Client: A tryptophan follows a lysine and an arginine in one helix of this site. The target is a methylated-DNA-[protein]-cysteine S-methyltransferase DNA binding domain-containing protein, and the binder is an 86-residue minibinder.

Target: MARKSWQEKLADDKDLPRVEKITDKMSKRWGEGTFVIPAPREVDEIMREVPEGKLITINQIRQILAKKHNATIACPITTGIFAWIAAHAAEEARAEGKKDITPWWRTLKTGGILNEKYPGGIERQKELLEKEGHKIIQKGKKYVVADFEKHLIQL

Starting binder: QLLDDDDDEEYDDLFFELADLAWDFADKTGISFSSALIALLEAFADFVDEIESGGDDDESGISKESFKKRFLASLRQLYLEYKRSQ

The two are predicted to dock like this:
């Protein structure tokens, strides 16, 4: 009846992670080899390790996961979705009074772009990033961390 | 030809919706969540193939509907196969 909470979704790995062969249908777009569909907790764990003043992109999270699982790539769709779940789970936890939450605002879309679907939308992520010394620039409809590449974690 | 990252915010919303649907579908039916997610990937690959093969397609609403339709059909097939295996 009621939907699972964000924290429940994050904790429920089901049958993940799973490494699969890239099918002929998929290979035209994503090349040959294998891909990993990560567990939501794995994405959360990577996001947790980004220190203050540093940033990570979804593409970097995919690179870390592909290496971890000896896969050619990490899933191009689900990795970002699981980051979105982790971000909302962190805010759920904070609203419940938990202090050690995933610093989700440090996770950006590829290109250093803020994600409007994260808790509180662009304004909240912008505020949290600014508190850590980042400058946010508007490029059309998108908001980008200025010089974000200089602040990315090292892979 | 890849979809432009600047134009894919409509598809970001759809990805989130369909992944949430996949989550709920797996919970309700008992099908493998990873299988539902693979169906999402394959539906997206087919969708991109259609865009690239069909030339100019400036009707993103139609393209979004095609992607959603393929995914829902794939989920339905997974459910039928699961029921048969029960």
């Amino acid at each position: 009846m009621a939907r699972k909470s964000w924290q429940e979704k994050l904790a429920d790995d089901k049958d993940l992670p799973r490494v699969e062969k890239i099918t002929d249908k998929m290979s035209k777009r994503w090349g040959e080899g294998t891909f990993v569909i990560p567990a939501p907790r794995e994405v959360d764990e990577i996001m947790r390790e980004v220190p203050e003043g540093k940033l990570i992109t979804i593409n970097q999270i995919r690179q870390i996961l592909a290496k971890k699982h000896n896969a050619t790539i990490a899933c191009p769709i689900t990795t970002g979705i699981f980051a979105w779940i982790a971000a909302h789970a962190a805010e759920e936890a904070r609203a419940e009074g938990k202090k050690d939450i995933t610093p989700w605002w440090r996770t950006l879309k590829t290109g250093g772009i803020l994600n409007e679907k994260y808790p509180g939308g662009i304004e909240r992520q912008k505020e949290l990033l600014e508190k850590e010394g980042h400058k946010i620039i508007q490029k059309g409809k998108k908001y980008v961390v200025a010089d974000f590449e200089k602040h990315l974690i090292q892979l | 030809q890849l979809l432009d990252d600047d134009d894919d915010e409509e598809y970001d919303d759809l990805f989130f919706e369909l992944a949430d649907l996949a989550w709920d579908f797996a919970d309700k039916t008992g099908i493998s969540f990873s299988s539902a997610l693979i169906a999402l990937l394959e539906a997206f690959a087919d969708f991109v193939d259609e865009i690239e093969s069909g030339g100019d397609d400036d009707e993103s609403g139609i393209s979004k509907e095609s992607f959603k339709k393929r995914f829902l059909a794939s989920l339905r097939q997974l459910y039928l196969e699961y029921k048969r295996s029960q």

How do the two fit together?

Consultant: That tryptophan is the target's W30. The binder's first two helices cover a hydrophobic surface that includes it, I77 and I81, while the binder's acids meet surrounding lysines and arginines. All structures and outcomes here are computed, with each mutation's effect inferred from how a structure predictor rates the interface. Each round is compared with the reference, the best design so far.

Client: What happens with F15Q/F33V/S53M in the binder?

Consultant: The ranking hardly moves, so the start remains the reference. Q15, in helix 1, still rests on the target's I77. In helix 2, V33 gives up the target's F82 but keeps K14 and L16, adding a backbone hydrogen bond to D15. Position 53 makes no lasting contact either way. Neither ring seems essential.

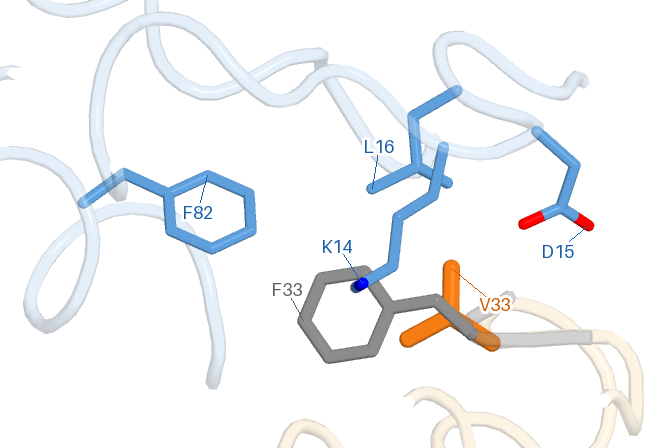
F33V near the target's K14, D15, L16 and F82, with the old side chain gray, the new one orange and target residues blue. The close-ups each come from a single predicted structure, whose polar contacts are dashed; the description keeps to bonds found in a majority of the models.

Client: And E9P/A26F/L37F?

Consultant: This ranks worse and is dropped. In helix 2, L37 lies against the target's I37 and T78, whereas the bulkier F37 trades I37 for F82. F26 finds no steady partner. P9 removes an acid near the target's E116, but proline may disturb helix 1, so the cause is uncertain.

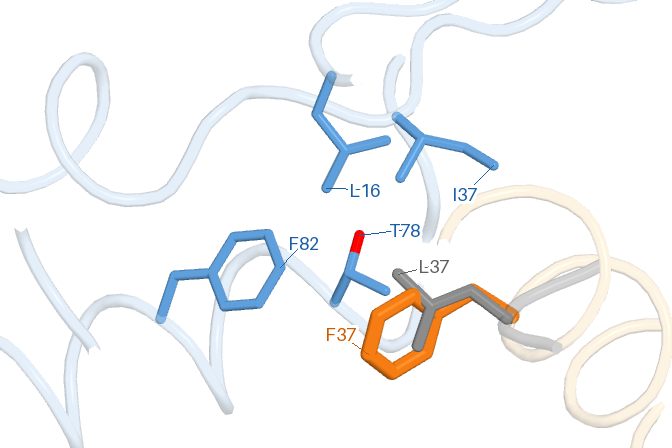
L37F among the target's L16, I37, T78 and F82.

Client: What about D5E/D27L?

Consultant: The score is about level, and the reference stays. In the opening loop, E5 loses a backbone hydrogen bond to the target's K142. In helix 1, L27 forfeits salt bridges to the target's K4 and K14, but also removes a charge near its D12, which may compensate.

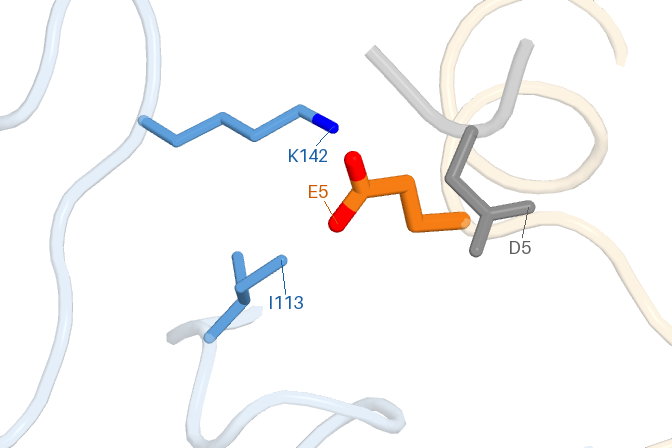
D5E beside the target's I113 and K142.

Client: How does Q1W/D6Y/W23Q fare?

Consultant: It is a far poorer predicted binder and is discarded. W23, in helix 1, spreads across the target's K9, D12, K14 and P40, while Q23 only grazes D12 and K14. Y6 loses the salt bridge to the target's K142. These losses plausibly outweigh W1's new contacts with the target's W30, I73 and P76.

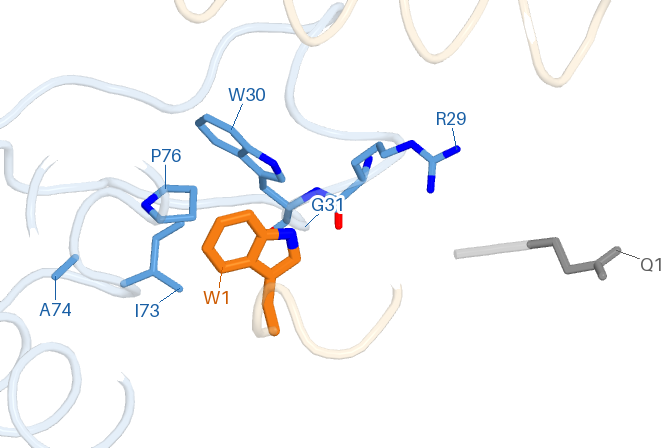
Q1W near the target's W30, I73 and P76, with the old binder laid onto the new pose.

Client: What does L2M/F33M/L37P do?

Consultant: The modelled interface deteriorates sharply, so we keep the reference. The binder cannot be placed reliably, leaving no new contacts to read. L2 only brushed the target's R29, but F33 and L37 covered hydrophobic ground. Proline probably distorts helix 2, though nothing isolates it.

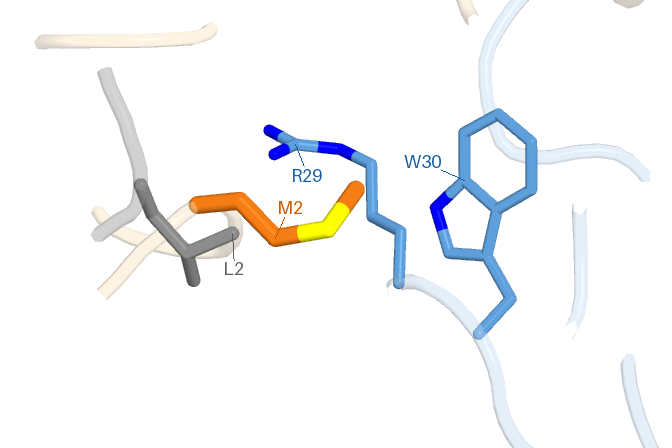
L2M near the target's R29 and W30, with the variant laid onto the earlier pose.

Client: And S35N/L37K/D49E, all in helix 2?

Consultant: That ranks far worse too and is set aside. Again the placement is unreliable. Lysine would put a charge where leucine meets the target's I37 and T78, a plausible cost. Changes beside the target's R18, at position 35, and K28, at 49, could contribute.

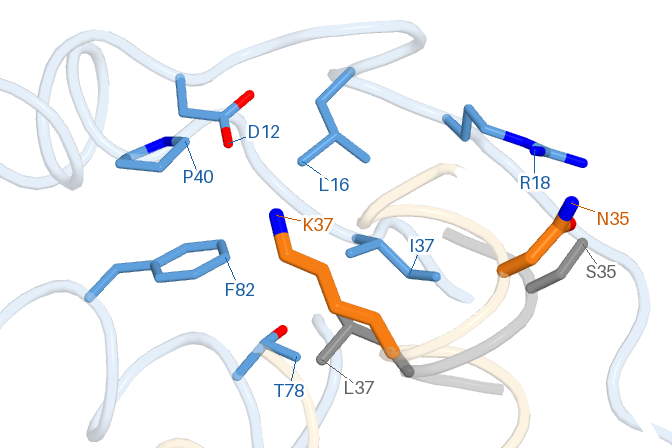
L37K/S35N with the target's R18, I37, T78 and F82.

Client: What comes of F16Y/D20E?

Consultant: The modelled interface improves, and this becomes the reference. Both sit in helix 1. Y16 keeps phenylalanine's contacts with the target's I81, W84 and K117, adding a hydroxyl suited to a partly polar edge. The binder's longer E20 retains the salt bridge to the target's K9 but loses R3. The contacts don't clearly explain the gain.

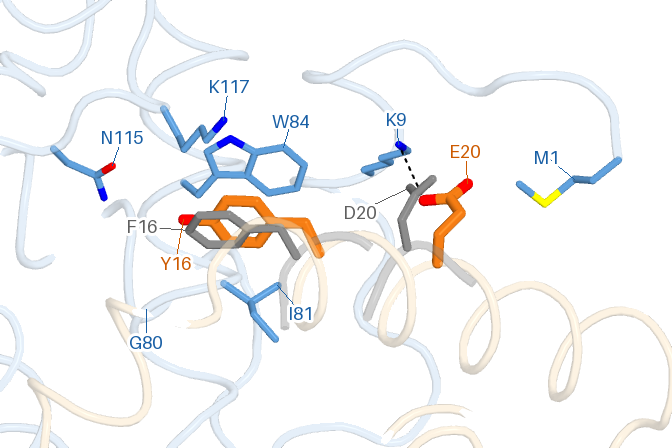
F16Y/D20E with the target's K9, I81, W84, N115 and K117.

Client: How about D4H/D7W/F33Y?

Consultant: It is inferior by the score and is not kept. In the loop, H4 exchanges a salt bridge to the target's R29 for contacts with R62 and P76, and the previously free position 7 reaches P76 and I77. Y33 keeps the target's K14 but loses L16, so its hydroxyl may fit poorly there.

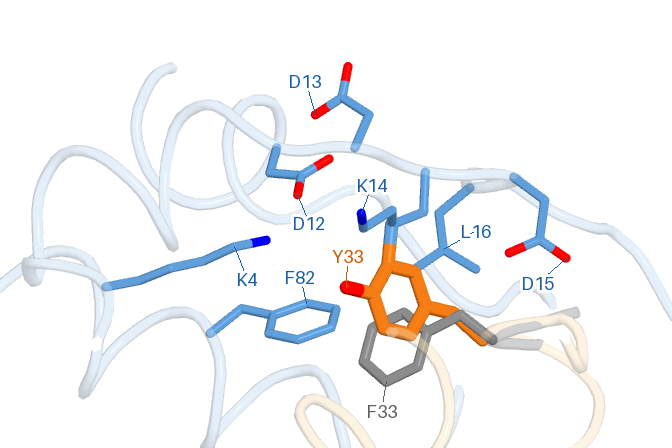
F33Y near the target's K14, D15, L16 and F82.

Client: And Y16V/D27Y/D46E?

Consultant: Expect a much weaker binder; the reference holds. V16 touches only the target's W84, apparently too short to reach I81 and K117 as both aromatics do. Y27 loses the salt bridge to the target's K14, though leucine there was tolerated. E46, in helix 2, still pairs with the target's K25.

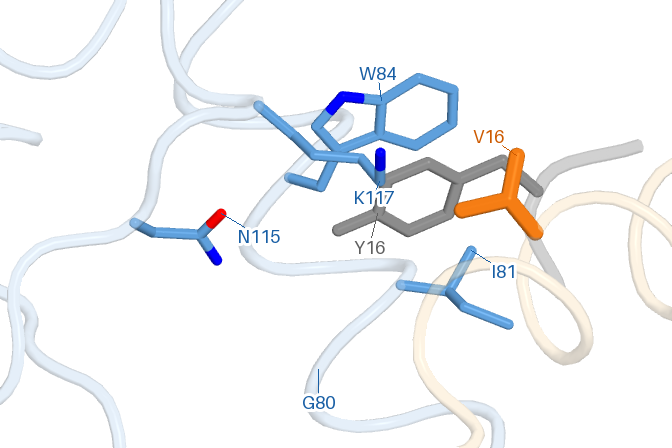
Y16V beside the target's I81, W84 and K117.

Client: What follows from D4Q/D7T/D24S?

Consultant: The ranking is essentially unchanged, as is the reference. Q4 swaps the salt bridge to the target's R29 for a backbone hydrogen bond to R62. Positions 7 and 24 have no steady partner before or after. These acids look dispensable.

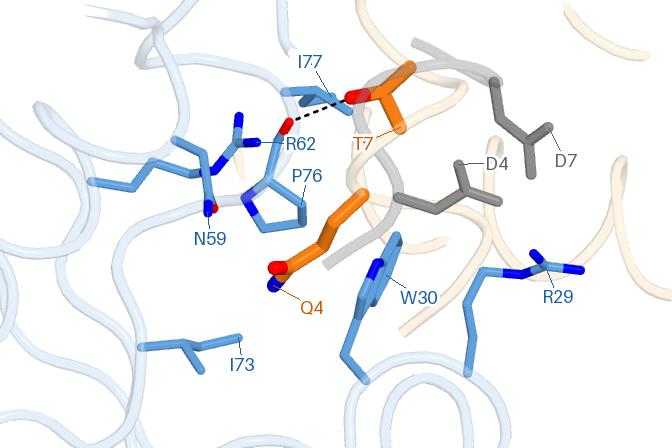
D4Q/D7T near the target's R29, R62, P76 and I77.

Client: What about I38H/F44R in helix 2?

Consultant: This is far inferior by the score, so it goes no further. R44 keeps the target's I77 but loses W30, and brings positive charge near R29, where repulsion is likely. H38 leaves the target's I37, keeps E20 and gains T23, M26 and F35. The binder's F15, L41 and A45 also lose hydrophobic contacts.

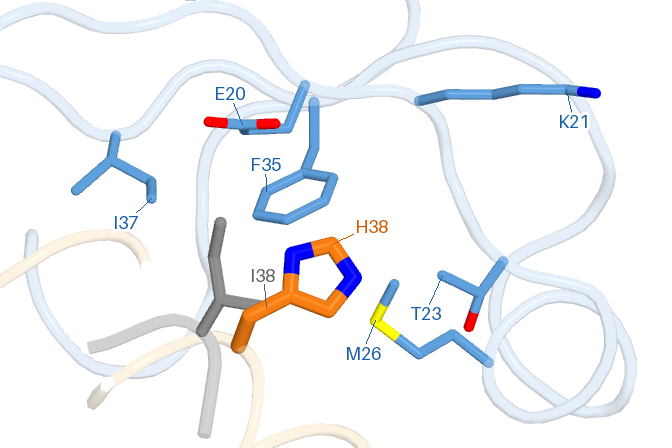
I38H among the target's E20, T23, M26, F35 and I37.

Client: And S32V/I38V/L40F?

Consultant: It is a poorer predicted binder and is dropped. I38 rests on the target's E20 and I37, while the shorter V38 makes only glancing contacts, suggesting that reach matters. F40 meets the target's I77 as leucine does. V32, in the loop before helix 2, presses against the target's D15 but has no hydroxyl to offer it.

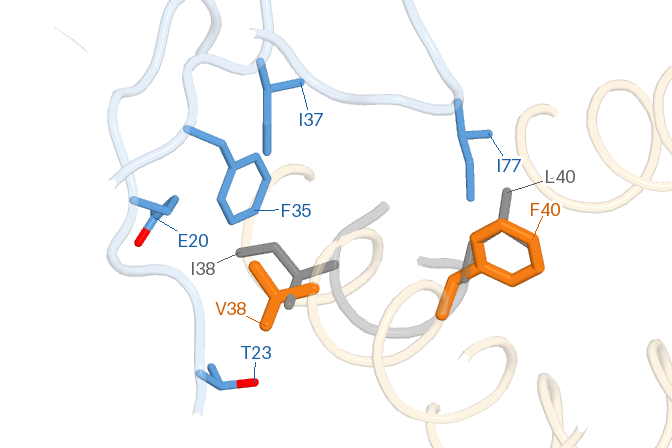
I38V/L40F with the target's E20, F35, I37 and I77.

Client: How does E9I/S34P turn out?

Consultant: The modelled interface deteriorates, leaving the reference in place. S34, at the start of helix 2, hydrogen-bonds to the target's D15 through both backbone and side chain. Proline can donate neither bond, a likely cost, although it touches the target's R18 and I37. I9 loses only a faint contact with the target's K109.

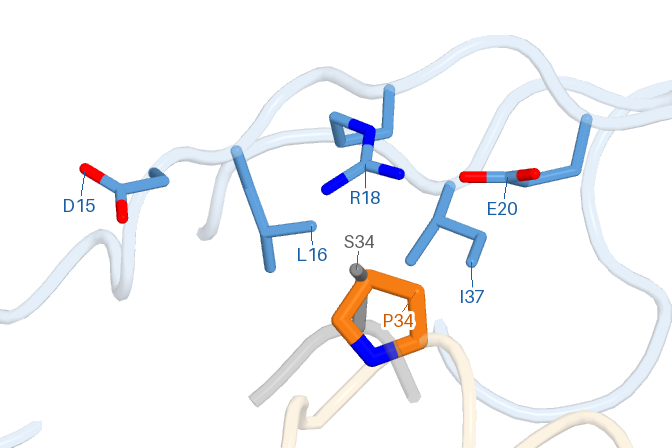
S34P near the target's D15, R18 and I37.

Client: What happens with V48L/E52D/K64L?

Consultant: It ranks better and takes over as the reference. In helix 2, L48 lies against the target's R29 as valine does, and adds a backbone hydrogen bond. D52 preserves the salt bridge to that arginine. Position 64, in helix 3, has no steady target contact. A closer fit around R29 may help, but the credit cannot be divided.

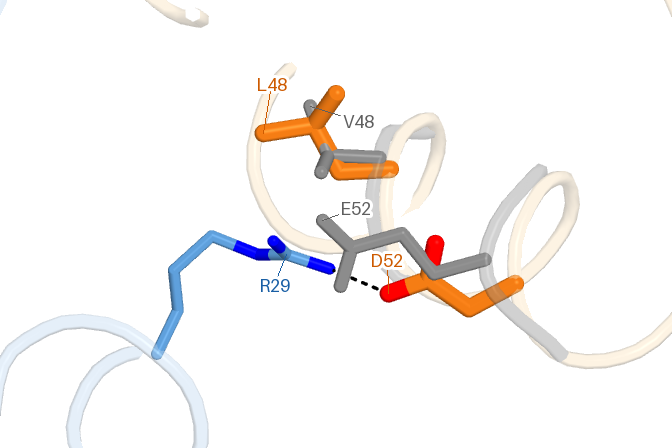
V48L/E52D beside the target's R29.

Client: And D4P/D8F/W23Y?

Consultant: This is expected to be a stronger binder, and we carry it forward. In the loop, D8 merely skims the target's P76, whereas F8 settles against P76 and W30, plausibly covering more hydrophobic surface. Y23 keeps tryptophan's contacts with the target's K9, K14 and I85. Position 4 is unengaged either way. The binder's E9 and D49 gain salt bridges to the target's K142 and K28.

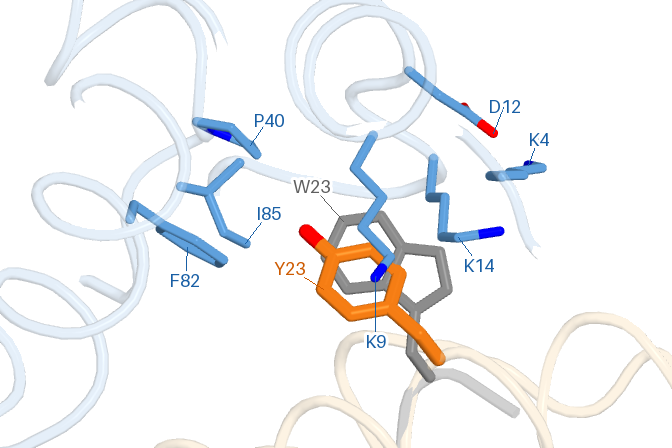
W23Y among the target's K9, K14 and I85.

Client: What does Q1H/D27Q do?

Consultant: It ranks far worse and is discarded. Q27 replaces salt bridges to the target's K4 and K14 with a hydrogen bond to K14. H1 loses slight contacts with the target's W30 and I73. Lost charge pairing may matter, but D27L was tolerated in an earlier design, so the contacts don't explain so large a drop.

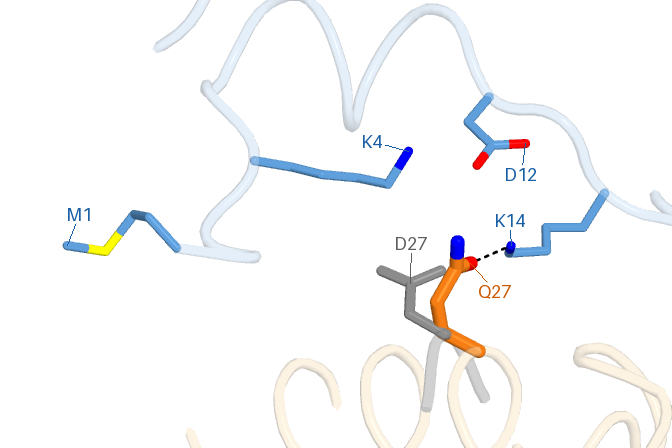
D27Q near the target's K4, D12 and K14.

Client: And S34N/D46E/L48D?

Consultant: The modelled interface deteriorates badly, so the reference stands. N34 loses serine's hydrogen bonds to the target's D15 and R18, turning toward K14 and L16, while the binder's Y23 and D27 lose K14. E46 keeps its salt bridge to the target's K25, and D48 trades a backbone hydrogen bond to R29 for a salt bridge. As with proline, losing D15 is a plausible cause.

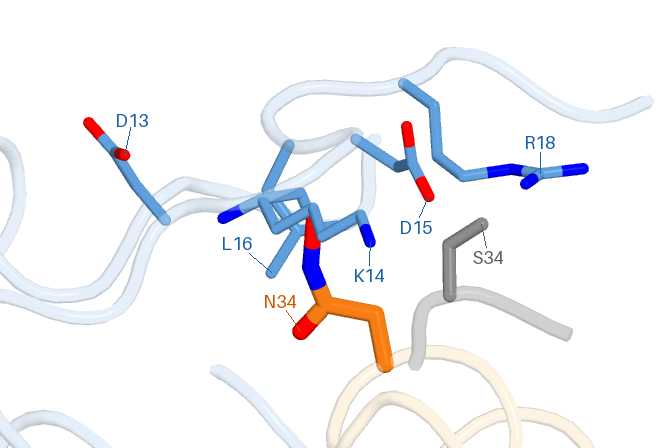
S34N with the target's K14, D15, L16 and R18.

Client: Which design is best overall?

Consultant: The one combining F16Y/D20E, V48L/E52D/K64L and D4P/D8F/W23Y. It ranks far better than the start, with a confidently predicted interface.

Final binder: QLLPDDDFEEYDDLFYELAELAYDFADKTGISFSSALIALLEAFADFLDEIDSGGDDDESGISLESFKKRFLASLRQLYLEYKRSQ

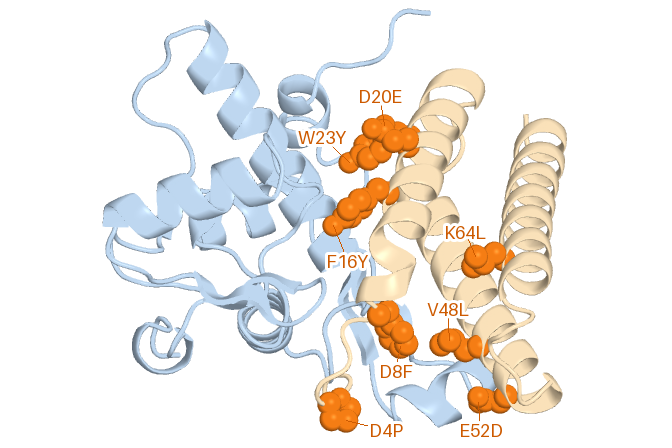
The final complex, with the target pale blue, the binder pale orange and side chains that differ from the start as orange spheres.

Client: So what does this target want from a binder?

Consultant: The predictions favor a hydrophobic centre with acidic edges, though mutations came in groups and individual roles are inferred. They favor aromatics at binder position 16, against the target's I81 and W84; at 23, against K9, K14 and I85; and at 8 and 44, against W30. The binder's L37, I38 and L41 supply aliphatic packing around the target's F35, I37, I77 and T78.

At the edges, they favor serine at binder position 34 for the target's D15, and leucine at 48 with an acid at 52 for R29. Acids at binder positions 20, 27, 46 and 49 pair with the target's K9, K14, K25 and K28.

The changes to avoid, by these predictions, are proline at binder positions 34 or 37, charge or extra bulk at 37, positive charge at 44, shortening 38, and giving up the ring at 16 or 23.